Editing a minibinder against a Nocardia RAMA domain-containing protein

The starting design is a 93-residue minibinder that lays three helices against a RAMA domain-containing protein from Nocardia.

Target sequence: MKAIEVDDGVAATIEALSNAWAVPTADVVGRLLTTFLATTAPSTTTGSQPSAATATGHDVYCLYAGTRVHGHFDTATETLTITDGTLAGQTFRSPSEAARAVVNALKPGVNANRNGWTFWRVTNGDLLDVLRTR

Starting design: SYLEREIRSLISRNKNFVRLIKKIAKIPPEGMRDYRNALKMLKHKERELEAAARRAAAADSDAELASVQSDYEGIKDQMEETQMEIFFLIAAN

Predicted complex (target, then binder):
């Protein structure tokens, strides 16, 4: 076993995760490292983000497995099209079906059942649920 | 039931996590929106867990318990992803 010096705030946060997840701190560090290394998109070379808000369409995103996945949600049809990554161009009948696809793609074998209305966010960080029609 | 107790344990552990994080987090202005949104997500997931715990307590079949178990696993996974996001927001500071 190796010891590593870390900032007190980082150490306290790792301990907090260990308690929250009910796993040893070594497992926390392993999961954090795996997620960090899985982050594949360099952020430094992409230019401006396209502005895509339309009368019925909204730019949305999720954060999963260390990856931001972007999409476009159509309020009128309640369909969601994923716009980047390996799923780019695929349109799903609902936000929950889109969320299932993201989970299946990024963590194969994990239970992919998700509430899409609280999995996806609009670009200001609000949950997609704020756009839900009754 | 055993599932209800497991769900309520997760709720309690998340409440403790949020309490500790609020004491130690020093988030720069550019990360503050993401931090607030992550805390908001954890609160929403707590509410979903509370509903799942009630469903587990009221379940009268193995099929309903299996459905609650499936929902619980998804909520737990998303909570863990959100807690990890908070770690990276703190560590970037």
């Amino acid at each position: 076993m190796k010891a590593i010096e870390v900032d007190d705030g980082v150490a306290a946060t790792i301990e907090a995760l260990s308690n929250a997840w009910a796993v040893p701190t070594a497992d926390v560090v392993g999961r954090l490292l795996t997620t960090f290394l899985a982050t594949t998109a360099p952020s430094t070379t992409t230019g401006s983000q396209p502005s895509a808000a339309t009368a019925t369409g909204h730019d949305v995103y999720c954060l999963y497995a260390g990856t931001r996945v972007h999409g476009h949600f159509d309020t009128a049809t309640e369909t969601l099209t994923i716009t980047d990554g390996t799923l780019a161009g695929q349109t799903f009948r609902s936000p929950s079906e889109a969320a299932r696809a993201v989970v299946n793609a990024l963590k194969p074998g994990v239970n992919a059942n998700r509430n899409g209305w609280t999995f996806w966010r609009v670009t200001n960080g609000d949950l997609l649920d704020v756009l839900r029609t009754r | 039931s055993y599932l209800e107790r497991e769900i309520r344990s997760l709720i309690s552990r998340n409440k403790n996590f949020v309490r500790l994080i609020k004491k130690i987090a020093k988030i720069p202005p550019e990360g503050m929106r993401d931090y607030r949104n992550a805390l908001k997500m954890l609160k929403h997931k707590e509410r979903e867990l509370e509903a799942a715990a009630r469903r587990a307590a009221a379940a009268d079949s193995d099929a309903e318990l299996a459905s609650v178990q499936s929902d619980y696993e998804g909520i737990k996974d998303q909570m863990e992803e959100t807690q990890m996001e908070i770690f990276f927001l703190i560590a970037a500071n």

Helix 1 and the end of helix 3 cover a largely hydrophobic, helical face of the target, while helix 2 and the earlier turns of helix 3 meet more polar strands and loops. All structures and binding effects here are computed, and none has been tested experimentally. Each design edits the template, meaning the best binder so far.

1. What does F87Q do, given that binder Phe87 in helix 3 nestles among target Val10, Thr13, Ile14, Leu17 and Leu32? Prediction: It is expected to reduce affinity sharply. Gln87 loses Val10 and Ile14, and its polar amide probably suits this hydrophobic pocket poorly.

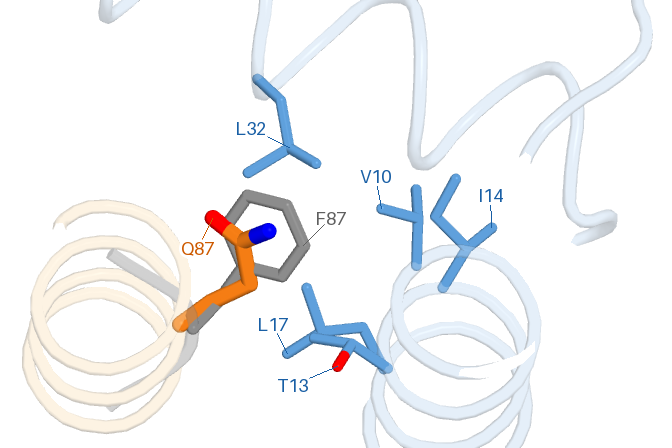
F87Q near target Val10, Ile14 and Leu32, with the old side chain gray, the new one orange and target residues blue. The close-ups each come from a single predicted structure, whose polar contacts are dashed; the text goes by what most predictions agree on, which may be fewer bonds.

2. Binder Arg13 in helix 1 touches target Ala20 and Ala22 and hydrogen-bonds to the Ala20 backbone. How does R13F fare? Prediction: It scores far below the template. Phe13 rests against target Asn19 and Ala20 but cannot donate the hydrogen bond, a likely cause.

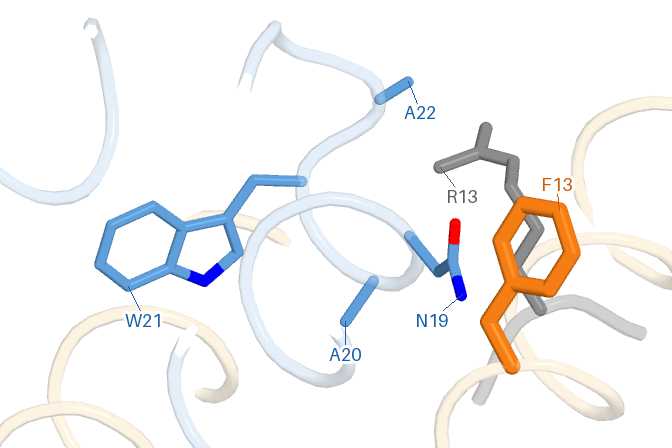
R13F beside target Asn19, Ala20 and Ala22.

3. Binder Glu81 in helix 3 touches target Tyr64, hydrogen-bonds to the Ala65 backbone and pairs with Lys107. What follows from E81K+F87L, which also changes the pocket phenylalanine? Prediction: Affinity is expected to fall steeply. The binder cannot be placed reliably, so contacts offer no explanation, and neither edit can be singled out.

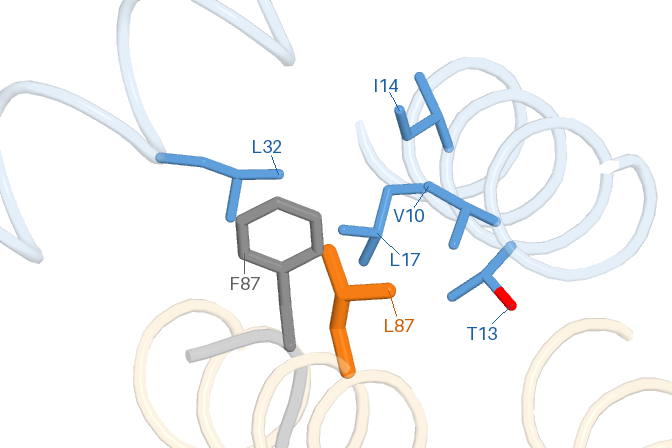
F87L among target Val10, Ile14, Leu17 and Leu32.

4. What about R13K+E80F, altering the arginine at target Ala20 and binder Glu80, which meets target Trp21 and Arg31 from helix 3? Prediction: The pair is predicted to diminish binding greatly. Lys13 still touches Ala20 and Phe80 touches Trp21, but the backbone hydrogen bond and the Arg31 salt bridge disappear. Either loss could matter.

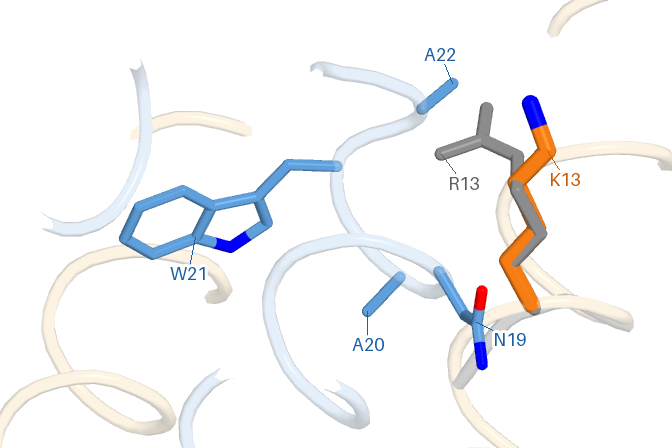
R13K beside target Ala20, Trp21 and Ala22.

5. Binder Gln78 in helix 3 hydrogen-bonds to the backbone of target Thr118 and leans on Phe119. Where does Q78I land? Prediction: It scores far below the template. Ile78 makes no lasting target contact, and two salt bridges elsewhere vanish, suggesting that this site needs glutamine's reach and polarity.

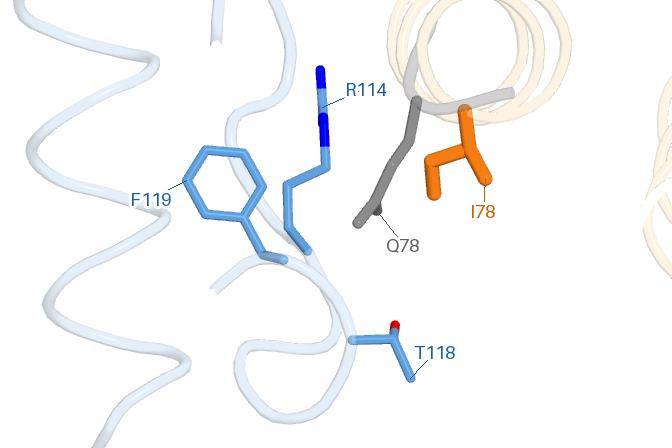
Q78I near target Arg114, Thr118 and Phe119.

6. In helix 2, binder Asn37 touches target Gly125, and binder Lys45 hydrogen-bonds to target Thr118. What does N37A+K45R bring? Prediction: It is predicted to boost binding and becomes the template. Ala37 rests on target Arg121, while Arg45 bonds to both the side chain and backbone of Thr118. Binder Asp34 also gains a bond to target Tyr61. Arginine's extra donors may help, but the edits share the credit.

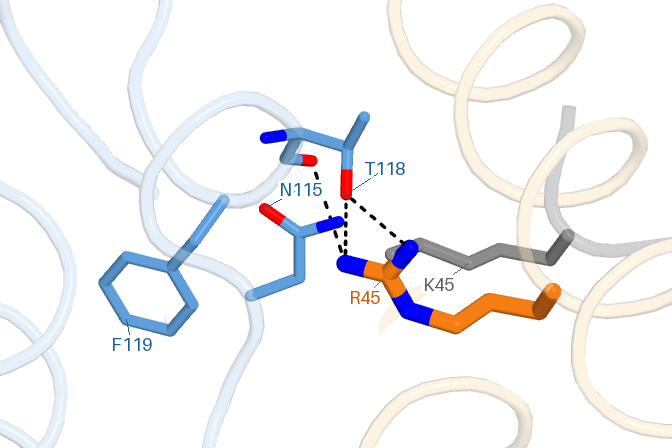
K45R near target Asn115, Thr118 and Phe119.

7. Binder Arg33 in helix 2 hydrogen-bonds to target Tyr61 and the Thr123 backbone. How does R33T+A37F fare, also replacing the alanine against target Arg121? Prediction: It scores below the template. Phe37 spreads over target Arg121 and Gly125 to Leu127, but Thr33 loses touch and binder Asp34 loses its polar partners. The added packing apparently cannot compensate.

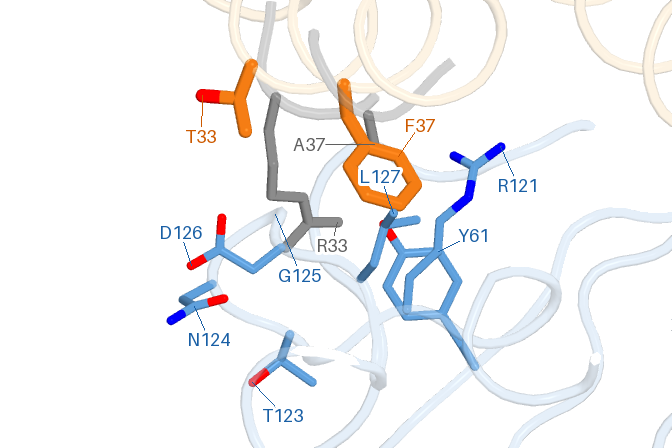
R33T+A37F near target Tyr61, Arg121, Thr123 and Leu127.

8. Binder Leu10 in helix 1 grazes target Ala20, while binder Glu85 in helix 3 touches target Leu63 and pairs with Arg121. What comes of L10V+E85Y? Prediction: It is expected to reduce affinity greatly. Val10 makes no stable contact and Tyr85 keeps only Leu63. The lost salt bridge is a plausible cause, though not isolated here.

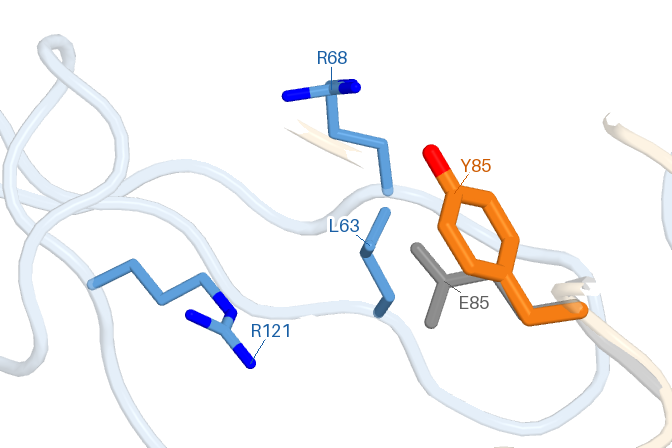
E85Y near target Leu63, Arg68 and Arg121.

9. What does F17M do where binder Phe17 in helix 1 covers target Ala16, Leu17 and Ala20? Prediction: It is predicted to diminish binding strongly. Met17 touches the same residues, so those contacts do not explain the drop. Perhaps a rigid ring fits better than a flexible chain.

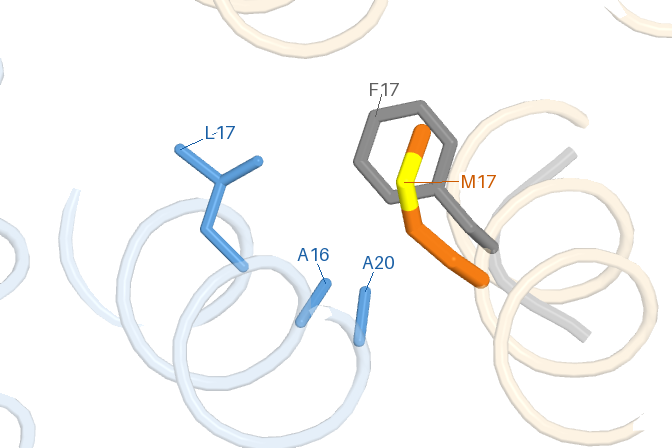
F17M against target Ala16, Leu17 and Ala20.

10. In helix 2, binder Arg33 bonds to target Tyr61 and Thr123, and binder Glu48 skims target Asn115 and Thr118. How does R33I+E48K compare? Prediction: It scores far below the template. Ile33 only brushes target Asn124 and Gly125, and Lys48 finds no steady partner. As in design 7, losing Arg33's hydrogen bonds may contribute.

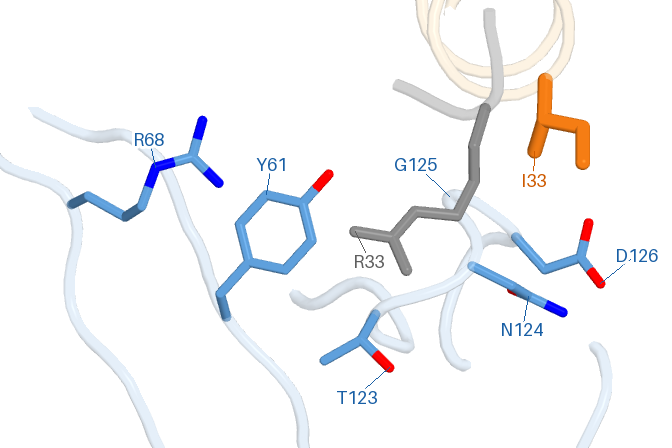
R33I near target Tyr61, Thr123, Asn124 and Gly125.

11. Binder Asp34 in helix 2 bonds to target Tyr61, touches Leu63 and forms salt bridges with Arg68 and Arg121. What happens with D34Q? Prediction: Expected affinity drops sharply. Gln34 scarcely reaches Arg121, which suggests that the two target arginines need a negative charge here.

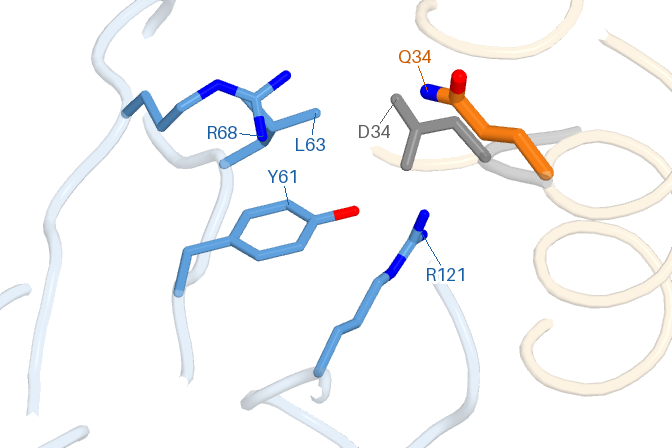
D34Q near target Tyr61, Arg68 and Arg121.

12. What does E81Q do to the binder glutamate that meets target Tyr64, Ala65 and Lys107? Prediction: It is predicted to diminish binding greatly. Gln81 keeps the Tyr64 contact and the Ala65 backbone bond but loses the Lys107 salt bridge. With shape nearly unchanged, charge is the likely reason.

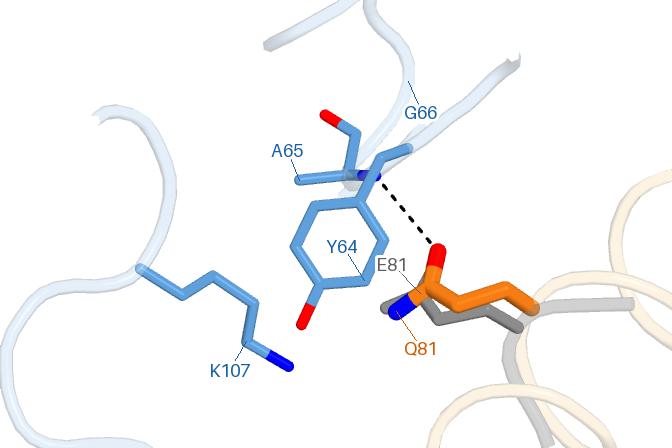
E81Q beside target Tyr64, Ala65 and Lys107.

13. Binder Gly74 in helix 3 lightly touches target Asn111 and Arg114. What happens with G74S? Prediction: It is expected to enhance affinity and joins N37A+K45R in the template. Ser74 sits against Asn111 and hydrogen-bonds to target Arg114 and the Asn113 backbone. Its small hydroxyl seems well matched to this polar loop.

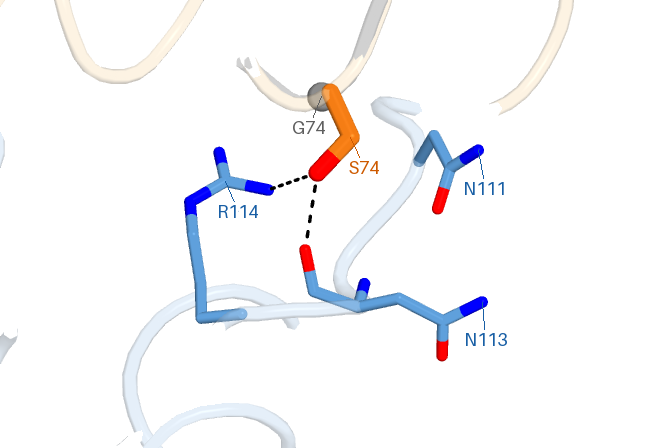
G74S beside target Asn111, Asn113 and Arg114.

14. How does E85A fare, shortening the binder glutamate that meets target Leu63 and Arg121? Prediction: It scores far below the template. Ala85 holds neither contact, and binder Asp34 also loses Arg121, suggesting that the two acids engage this arginine together.

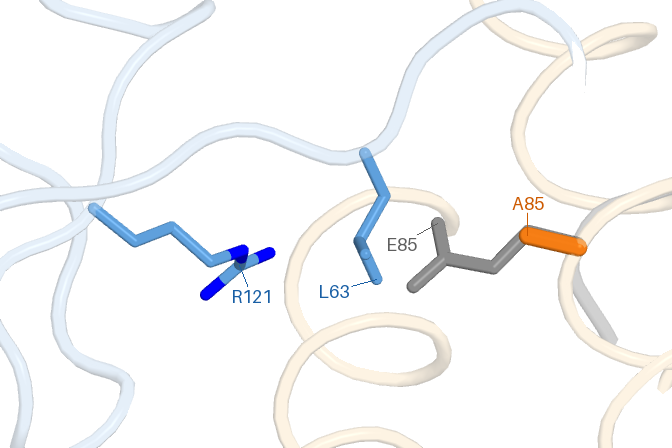
E85A near target Leu63 and Arg121.

15. What if E81I puts a hydrophobic side chain where binder Glu81 meets target Tyr64, Ala65 and Lys107? Prediction: The edit is expected to reduce affinity steeply. The binder shifts and Ile81 touches target Leu63 instead, probably because isoleucine can supply neither polar interaction.

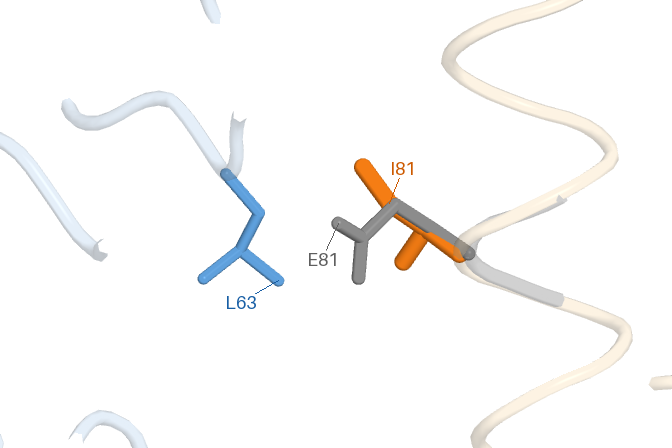
E81I near target Leu63, with the old binder overlaid on the new pose.

16. And E85R, which reverses the charge of the binder glutamate paired with target Arg121? Prediction: It is predicted to diminish binding severely. The binder moves, and Arg85 touches target Gly125 and bonds to the Asn124 backbone. It also lies near Arg121, so repulsion likely replaces attraction.

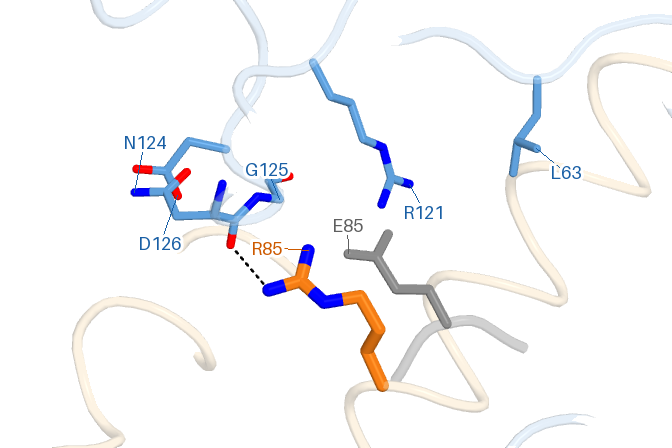
E85R near target Arg121, Asn124 and Gly125.

17. In helix 3, binder Asp77 bonds to target Tyr64 and pairs with Lys107 and Arg114, while binder Gln83 bonds to target Trp21. Where does D77N+Q83A land? Prediction: It scores far below the template, and no dependable placement emerges. Losing the charge or the Trp21 bond could be responsible, but contacts cannot settle it.

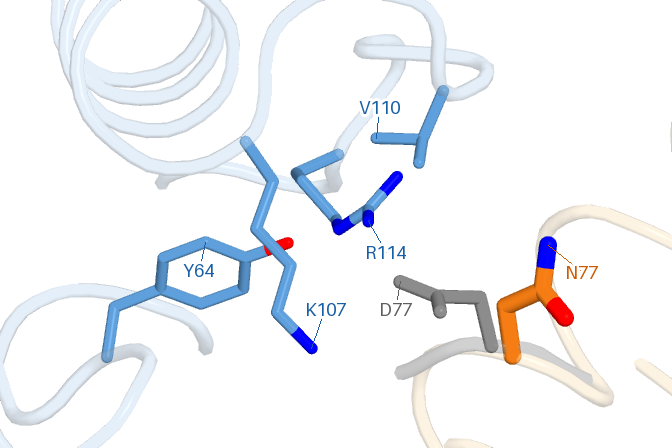
D77N near target Tyr64, Lys107 and Arg114.

18. Binder Ala38 in helix 2 just reaches target Arg121. What does A38V bring? Prediction: It is expected to reduce affinity greatly. Val38 still only grazes Arg121, while binder Arg33 loses its bond to target Tyr61. The local contact explains little, though a β-branched side chain may strain the helix.

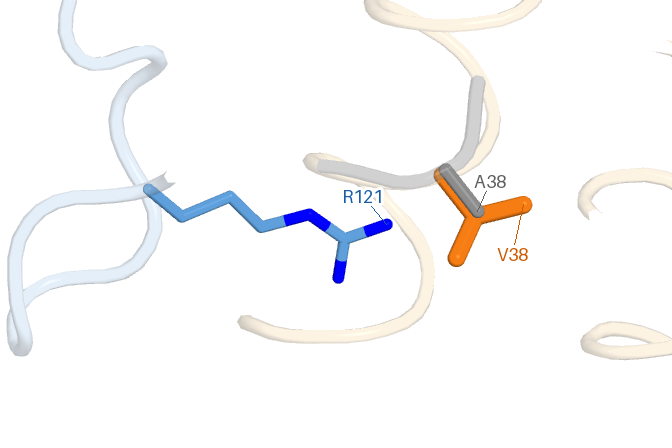
A38V beside target Arg121.

19. What comes of L10W+E81L, changing the binder leucine that skims target Ala20 and the glutamate at target Tyr64, Ala65 and Lys107? Prediction: The design scores far below the template. The binder repositions, with Trp10 brushing target Ala20 and Trp21, and Leu81 on target Leu63. The resemblance to E81I hints at the lost glutamate, though Trp10 may contribute.

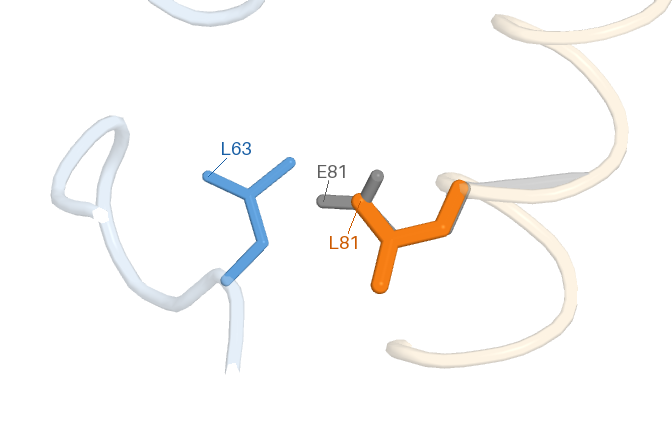
E81L near target Leu63, with the old binder overlaid on the new pose.

The best overall is design 13, which carries N37A+K45R+G74S and scores far above the start.

Final design: SYLEREIRSLISRNKNFVRLIKKIAKIPPEGMRDYRAALKMLKHRERELEAAARRAAAADSDAELASVQSDYESIKDQMEETQMEIFFLIAAN

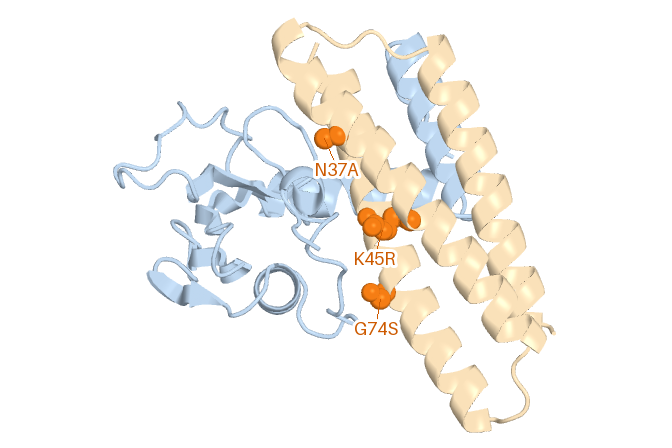
The final complex, with the target pale blue, the binder pale orange and the N37A+K45R+G74S side chains as orange spheres.

So what does this target want from a binder? On its hydrophobic face, the predictions favor phenylalanine at binder positions 17 and 87, with Arg13 bonding to the backbone at the edge. Binder Met84 and Phe88 pack there too, though neither is varied. Opposite the target's basic residues they favor acids: binder Asp34 and Glu85 around target Arg121, and binder Glu81, probably with Asp77, at target Lys107.

Along the target's loops, the predictions favor hydrogen-bonding side chains: binder Ser74, Gln78, probably Arg33, and Arg45 together with a small Ala37. They argue against neutralizing or reversing the interface acids, trading hydrogen bonds for hydrophobic bulk, and enlarging binder Ala38 to valine.